# Side-chain changes in a minibinder against a Spirosoma HPt domain-containing protein

The target was an HPt domain-containing protein from Spirosoma, possibly a single domain of the full protein.

Target sequence: MTNVARELRVTGAGGGDPTERYQLLDIQFLTELYGDDKEYAACMLETFVDSVLPEFAVIHEQIQAQRWADVHPAIHKLRPTVLMVGLTHLEASLILLESLLFKQDQADRINAIWQDFYTTLQSQHPLLEAEWQRYLTTPNL

Starting binder sequence: QPPDEHYFLYYFEGMIYMLEIAREKLEKRDKDEDEEERKELYRRARRVLRRLMKLMEKRRAAEEEEEEEEEEEEEEE

In silico complex, binder last:
Amino acid sequence: MTNVARELRVTGAGGGDPTERYQLLDIQFLTELYGDDKEYAACMLETFVDSVLPEFAVIHEQIQAQRWADVHPAIHKLRPTVLMVGLTHLEASLILLESLLFKQDQADRINAIWQDFYTTLQSQHPLLEAEWQRYLTTPNL
Amino acid sequence: QPPDEHYFLYYFEGMIYMLEIAREKLEKRDKDEDEEERKELYRRARRVLRRLMKLMEKRRAAEEEEEEEEEEEEEEE
Repeated sequence: MTNVARELRVTGAGGGDPTERYQLLDIQFLTELYGDDKEYAACMLETFVDSVLPEFAVIHEQIQAQRWADVHPAIHKLRPTVLMVGLTHLEASLILLESLLFKQDQADRINAIWQDFYTTLQSQHPLLEAEWQRYLTTPNL
Repeated sequence: QPPDEHYFLYYFEGMIYMLEIAREKLEKRDKDEDEEERKELYRRARRVLRRLMKLMEKRRAAEEEEEEEEEEEEEEE
């Protein structure tokens, strides 16, 4: 009934989180990635919104049409883009989708995981914009 | 054009996708760009790519460590 909480073993001072003000963004990841270059970081968010989100919408149509041969390379291409805007919590779903696309007879699982991913991505868009605005205007430590 | 930098970018299509579009956007904002500014834009892109590759390696290494611990737990039973 309850999930067995065999949680990840932590072998060090991994993961500490100084940024409780962010519900969505992995601020440590973003800070390590962009450093003090907030101009470049802002441009990466613009690129994600203007170019990447429409590509996820194309993948949605391809999955509905069960065009798996088109879906697989598209997911492989876009997988790092969620990391590049600090949505590190979404990577696992894309990794799982890639692995299922190599197997046969996985359409129901692919559809379920994709629908959850895509619905989550769409619902998080306003918070993504708000937290990025905060990140871009807040000095790094 | 530095040739060695392009070989490493070849393997990471999605990273290159976002980085190249971002570079083009920044290039268009500086209409009076000279050659040194163009080189600096490529250096900024390469720096971000290198950092991303390191971060992704760290994430993969953490996944491998978790898999090893799970296998050890199963063997204990």

The site was largely helical. Its hydrophobic surface included target Phe29, Leu33, Tyr40, Met44, Phe48, Pro80 and Met84, bordered by the acidic Glu32, Asp37, Glu39, Glu46, Asp50, Glu55 and Glu91. The 77-residue minibinder met it with two helices.

All structures and binding outcomes described here came from computation, and none was measured. A script chose the changes, and each step was applied to and compared with the working design, meaning the best binder up to that point.

Step 1. The sequence containing Met18 to Phe, Arg29 to Glu, Glu65 to Ala and Glu69 to Ala was predicted to bind with about unchanged tightness. Phe18 occupied the same hydrophobic pocket as the methionine and also reached target Val85, while Glu29 replaced a salt bridge to target Glu46 with a pairing of like charges. These effects may have cancelled. Positions 65 and 69 made no stable contact, and the starting design was retained.

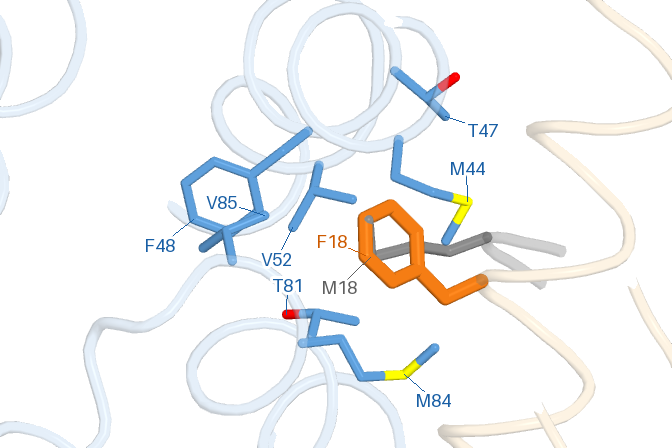
Met18 to Phe among target Met44, Phe48, Met84 and Val85, with the old side chain gray, the new one orange and target residues blue. In every panel, a dashed line is a polar contact in that particular model; the description keeps to bonds found in a majority of the models.

Step 2. Changing Tyr17 to Pro, Leu19 to Ala, Leu55 to Arg and Glu69 to Lys yielded a looser predicted binder. Pro17 lost the hydrogen bond to target Glu55, Ala19 only grazed the leucine's former partners, and Arg55 left target Glu32 and Leu33 for a salt bridge with Glu91. The binder also shifted, plausibly through reduced packing and proline's tendency to disrupt helices.

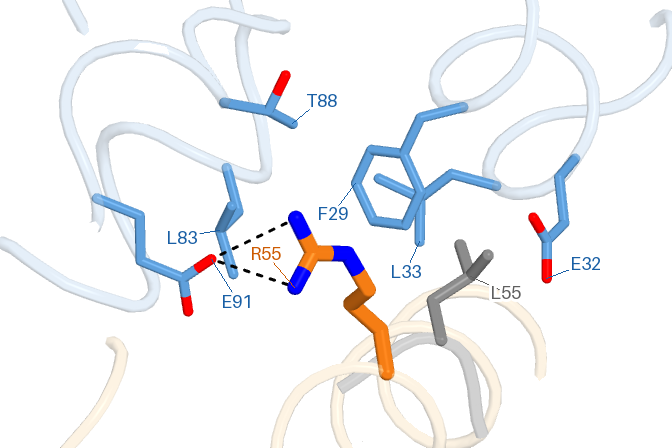
Leu55 to Arg, with target Phe29, Glu32, Leu33, Leu83 and Glu91.

Step 3. The computed effect of Leu55 to Phe and Glu70 to Asp on binding was negative. Phe55 stayed against target Phe29 but exchanged Glu32 and Leu33 for Leu83, and binder Lys58 lost its salt bridge to target Glu32. Since position 70 lay outside the interface, a poorer fit of the ring was the likelier cause.

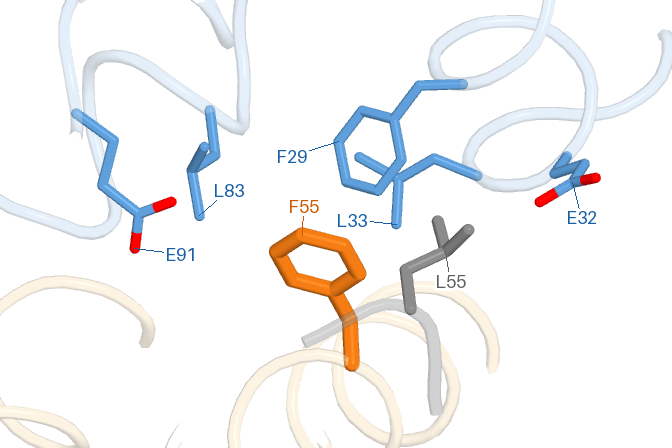
Leu55 to Phe, with target Phe29, Glu32, Leu33 and Leu83.

Step 4. With Met15 to Leu and Arg29 to Lys, the sequence was predicted to bind more loosely. Leu15 kept contact with target Pro80 and added Met84, whereas Lys29 did not sustain the salt bridge to target Glu46. That bridge had also disappeared in step 1 without a net penalty, so the contacts did not clearly explain the decline.

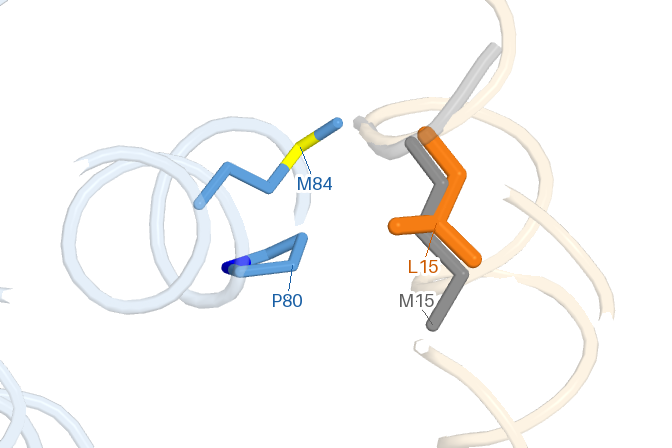
Met15 to Leu beside target Pro80 and Met84.

Step 5. Ile21 to Val, Leu26 to Tyr, Arg44 to His and Met56 to Trp, applied together, yielded a far looser binder in the prediction. No reliable placement on the target emerged. Arg44 had paired with target Asp37 and Glu39, and Leu26 and Met56 had rested against target Tyr40 and Leu83, respectively, so lost charge or added bulk may have contributed.

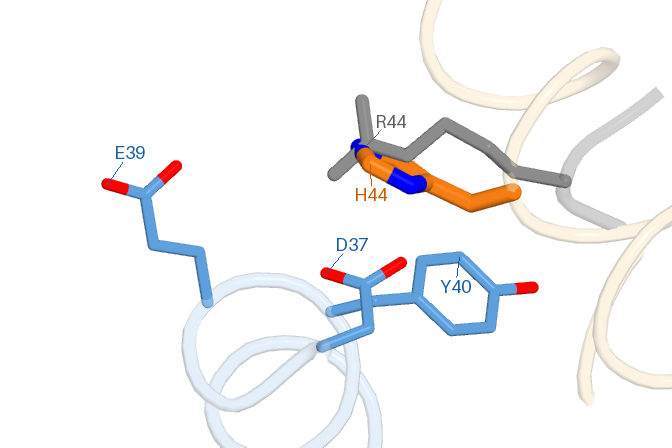
Arg44 to His, with target Asp37, Glu39 and Tyr40.

Step 6. The effect of Leu19 to Trp, Lys25 to Tyr, Leu26 to Trp and Leu55 to Arg on predicted binding was strongly negative. The complex could not be modelled with confidence. Leu19 and Leu26 had both lain against target Tyr40, where tryptophans may have been too large, and tyrosine lacked the charge that had linked Lys25 to target Glu46 and Asp50.

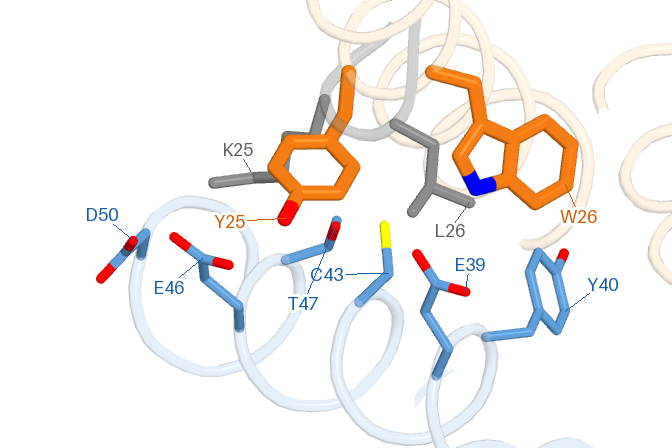
Lys25 to Tyr and Leu26 to Trp, with target Tyr40, Cys43, Glu46 and Asp50.

Step 7. The sequence containing Lys25 to Arg, Leu52 to Met, Glu73 to Gly and Glu74 to Gly was expected to bind about as tightly as the working design. Arg25 kept the salt bridge to target Asp50 but not to Glu46. Met52 extended the leucine's packing to target Pro80 and Leu83, and the glycines made no lasting contact. The changes were not kept.

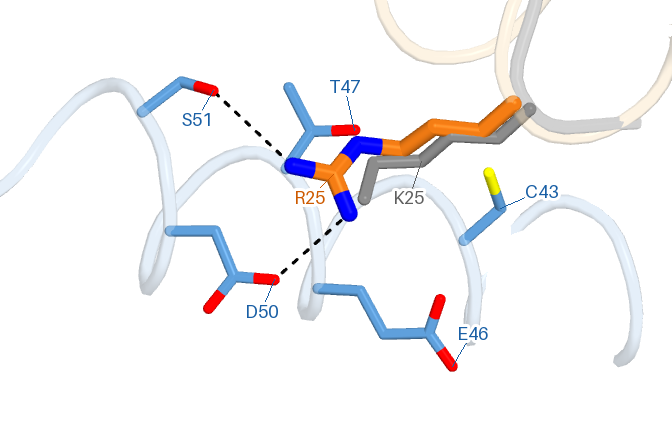
Lys25 to Arg near target Cys43, Glu46 and Asp50.

Step 8. Changing Gly14 to Gln, Ile21 to Gln, Arg44 to Ala and Val48 to Trp yielded a looser modelled binder. Ala44 gave up the salt bridges to target Asp37 and Glu39. Gln14 pressed on target Lys77 and Pro80, which glycine had only skimmed, and Trp48 additionally reached target Met44 and Met84. Binder Glu13, Met15 and Leu19 lost contacts, suggesting that the added bulk disturbed the first helix.

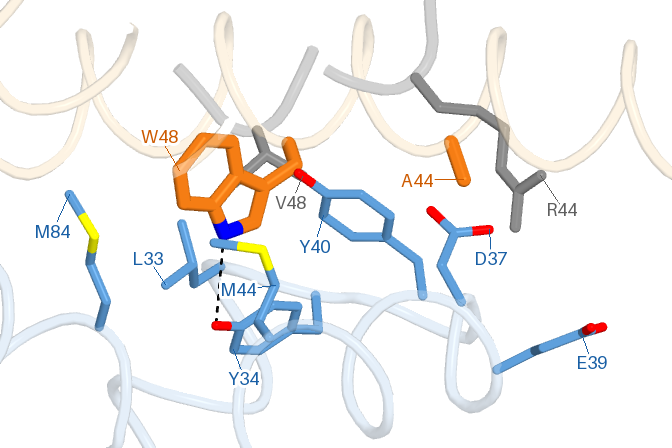
Val48 to Trp and Arg44 to Ala, with target Leu33, Asp37, Glu39, Tyr40 and Met44.

Step 9. The predicted effect of Leu55 to Lys, Arg59 to Glu, Glu66 to Asp and Glu69 to His on binding was negative. Like arginine and phenylalanine before it, Lys55 lost the packing against target Glu32 and Leu33. Glu59 put a negative charge beside target Glu91, formerly a salt-bridge partner. Either could have mattered, while positions 66 and 69 stayed clear of the interface.

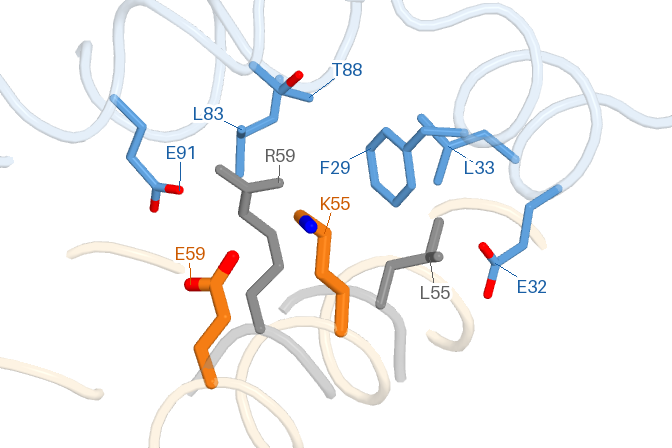
Leu55 to Lys and Arg59 to Glu, with target Phe29, Glu32, Leu33 and Glu91.

Step 10. The sequence containing Met15 to Ser and Leu41 to Phe was predicted to bind more tightly. Leu41 had made no stable contact, whereas Phe41 lay against target Tyr40 and hydrogen-bonded to it through the binder backbone. The smaller Ser15 largely withdrew from target Pro80, and binder Tyr11 engaged target Pro80, Leu83 and Glu91. Aromatic packing, room for Tyr11, or both may have helped. This became the working design.

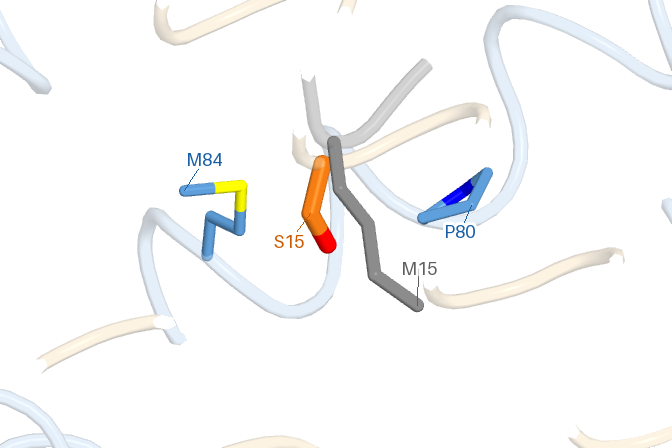
Met15 to Ser beside target Pro80 and Met84.

Step 11. Gly14 to Asn, Ser15 to Ala, Tyr17 to Asp and Ile21 to Leu yielded a far looser predicted binder. Tyr17 had contacted target Glu55, Lys77 and Leu78, but Asp17 merely brushed Lys77. Asn14 placed a side chain against target Lys77 and Pro80, while contacts at positions 15 and 21 were unchanged. Loss of the ring and crowding at position 14 were plausible causes.

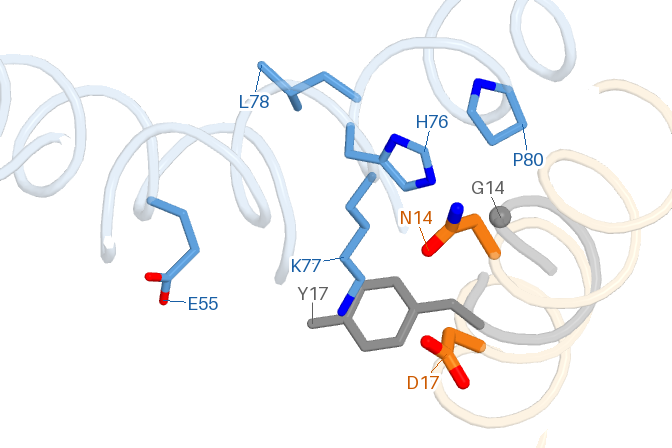
Tyr17 to Asp and Gly14 to Asn, with target Glu55, Lys77, Leu78 and Pro80.

Step 12. The computed effect of Lys25 to Thr, Leu26 to Val, Arg44 to Glu and Arg59 to His on binding was strongly negative, and no dependable bound arrangement was found. The changes removed the binder's salt-bridge partners for target Asp50, Glu39 and Glu91 and introduced an acid where Arg44 had also met target Asp37. Poorer charge matching probably contributed.

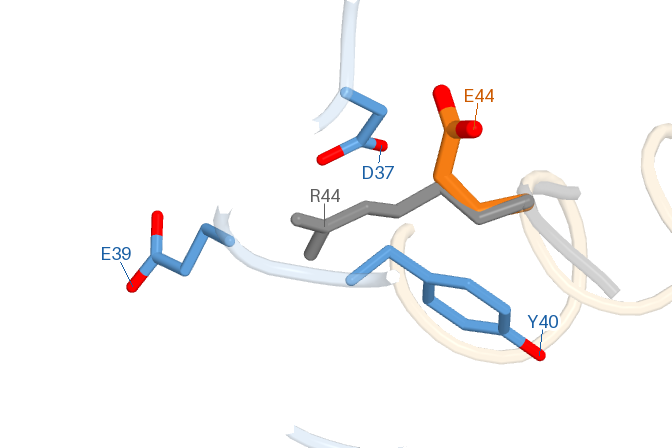
Arg44 to Glu, with target Asp37, Glu39 and Tyr40.

Step 13. With Tyr10 to Glu, Met18 to Phe, Lys25 to Arg and Leu52 to Met, the sequence was predicted to bind more tightly. Glu10 added a salt bridge to target Arg79, and Arg25 preserved the one to target Asp50. Phe18 extended hydrophobic packing to target Val52 and Val85, as Met52 did to target Leu83 and Met84. All but Glu10 had appeared in neutral steps, though in other combinations, so no single change could be credited. All four entered the working design.

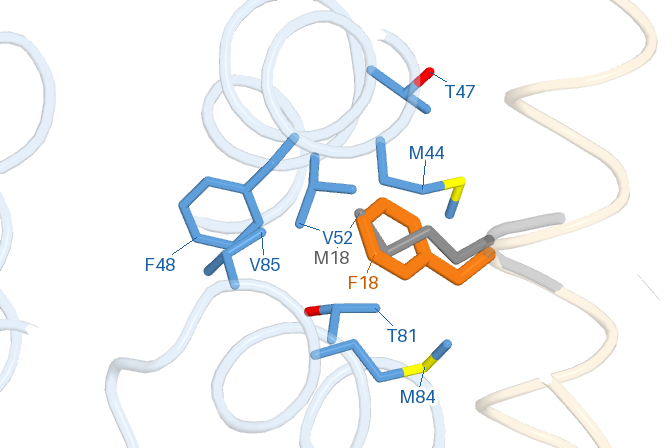
Met18 to Phe among target Met44, Phe48, Val52, Met84 and Val85.

Step 14. Changing Glu10 to Gln, Leu19 to Ile, Arg44 to Leu and Arg51 to Gln yielded a binder predicted to be roughly equivalent to the working design. Gln10 replaced its salt bridge with hydrogen bonds to target His76, Arg79 and Glu98. These may have offset reduced packing at Ile19 and the salt bridges lost at Leu44. Gln51 still bonded to the target backbone, now at Glu32. The set was not adopted.

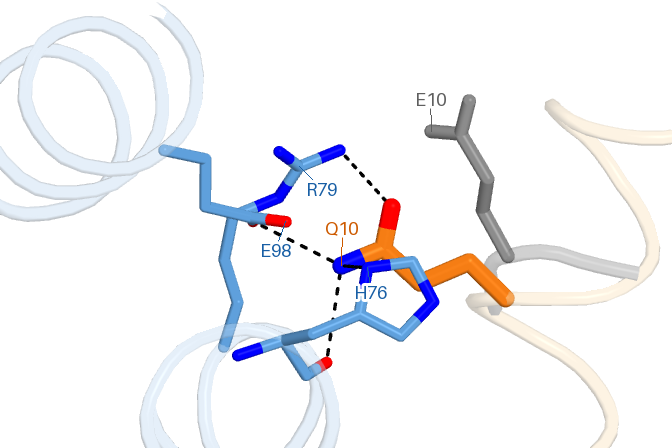
Glu10 to Gln near target His76, Arg79 and Glu98.

Step 15. The effect of Gly14 to Ser and Ala22 to Gly on modelled binding was negative. Ser14 gained a hydrogen bond to the backbone of target His76, but Gly22 lost most of the packing against target Met44 and Thr47, and binder Phe18 no longer reached target Val85. Serine may have nudged the helix outward, or the new glycine may have destabilized it.

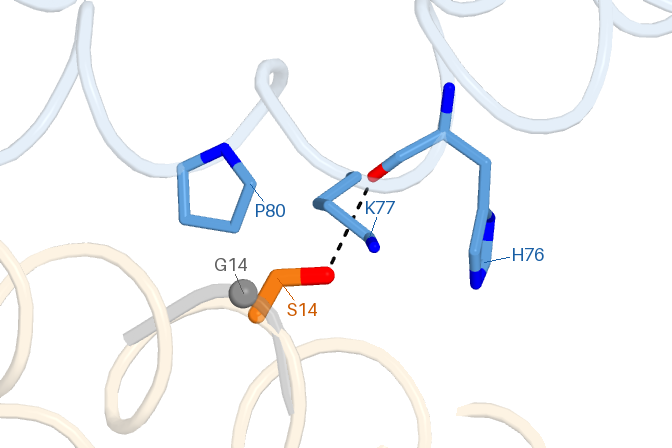
Gly14 to Ser beside target His76, Lys77 and Pro80.

Step 16. The sequence containing Ile21 to Tyr and Val48 to Leu was predicted to bind with essentially unchanged tightness. Tyr21 moved from target Thr47 to Ser51, Val52 and Lys77, and Leu48 added target Met44 and Met84. Meanwhile, binder Tyr17 lost target Glu55 and binder Leu19 lost target Met84, so gains and losses apparently balanced. Neither change was kept.

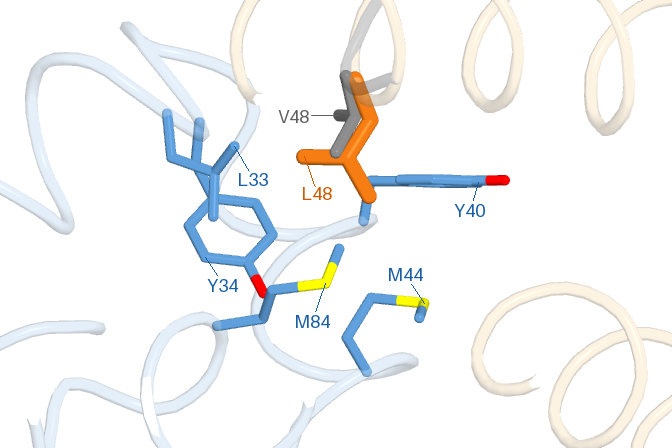
Val48 to Leu among target Leu33, Tyr34, Tyr40, Met44 and Met84.

Step 17. Glu10 to Ala, Tyr17 to Phe, Phe41 to Trp and Arg59 to Tyr yielded a binder of about equal computed affinity. Salt bridges to target Arg79 and Glu91 disappeared, as did the hydrogen bonds of Tyr17. However, Phe17 still lay against target Lys77 and Leu78, Trp41 stayed on target Tyr40, and Tyr59 met target Phe29. Ring packing seemed able to make up for those polar links. The working design stayed as it was.

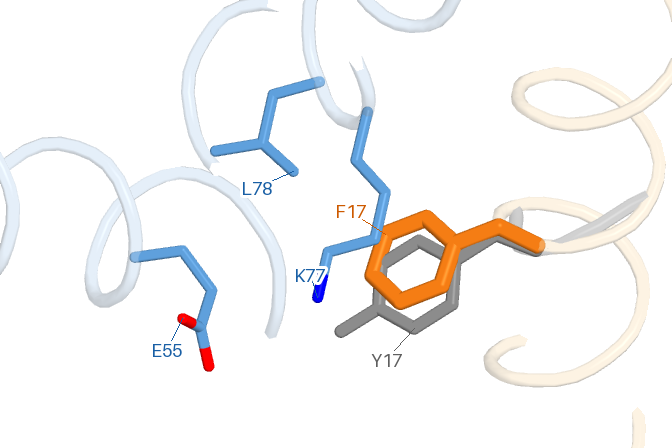
Tyr17 to Phe, with target Glu55, Lys77 and Leu78.

Step 18. The predicted effect of Tyr11 to Glu and Phe18 to Ala on binding was strongly negative. Ala18 largely vacated the pocket lined by target Met44, Phe48, Val52, Met84 and Val85. Glu11 lost the tyrosine's packing against target Pro80 and Leu83 and its hydrogen bond to target Glu91. Reduced hydrophobic burial was the likely cause, although the two contributions could not be separated.

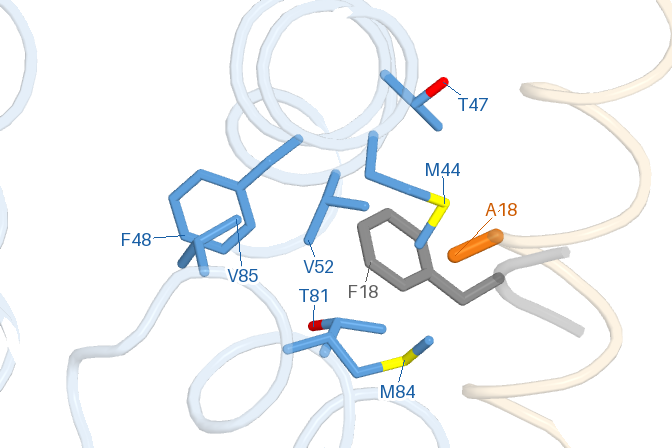
Phe18 to Ala among target Met44, Phe48, Val52, Met84 and Val85.

Step 19. With Arg51 to Tyr and Arg59 to Gln, the sequence was expected to bind far more loosely. Tyr51 lost the hydrogen bonds to the backbone of target Leu33 and Tyr34, and Gln59 lost the salt bridge to target Glu91. Each arginine had been replaced in a neutral step, but there Gln51 had kept a backbone bond and Tyr59 had found new packing. The absence of those substitutes may explain the difference.

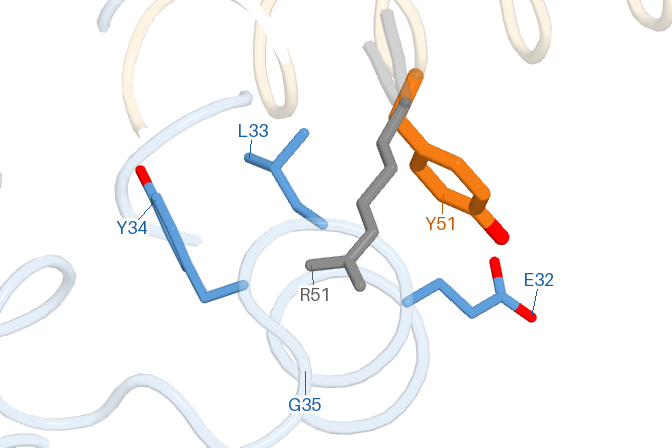
Arg51 to Tyr beside target Glu32, Leu33, Tyr34 and Gly35.

The best design overall came from step 13 and was predicted to bind more tightly than the start, with a confidently modelled interface. It carried Tyr10 to Glu, Met15 to Ser, Met18 to Phe, Lys25 to Arg, Leu41 to Phe and Leu52 to Met.

Final sequence: QPPDEHYFLEYFEGSIYFLEIARERLEKRDKDEDEEERKEFYRRARRVLRRMMKLMEKRRAAEEEEEEEEEEEEEEE

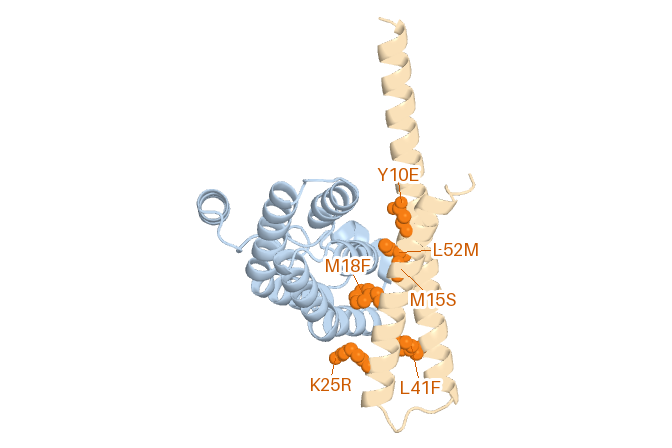
The final complex, with the target pale blue, the binder pale orange and side chains that differ from the start as orange spheres.

Taken together, the predictions favored a hydrophobic core with a mostly basic rim, although grouped changes left individual preferences as inferences. On the binder's first helix, they favored a large nonpolar residue at 18 for the pocket around target Phe48, an aromatic ring at 17 against target Lys77, tyrosine at 11 over target Pro80, and an aliphatic residue of leucine's size at 19. On the second helix, they favored an aromatic residue at 41 beside target Tyr40 (in combination with binder Ser15), medium-sized nonpolar residues at 48 and 52, and leucine at 55 against target Phe29 and Leu33. At the rim, basic residues at binder positions 25, 44, 58 and 59 suited the target's acids, and a hydrogen-bond donor at 51 suited its backbone, though some salt bridges were dispensable.

The predictions disfavored sets that replaced binder Gly14 or Leu55, put small residues at 17, 18, 19 or 22, placed large rings at 26, or put acids at 44 or 59. Additional contacts alone did not ensure tighter predicted binding, particularly when existing ones were lost in exchange.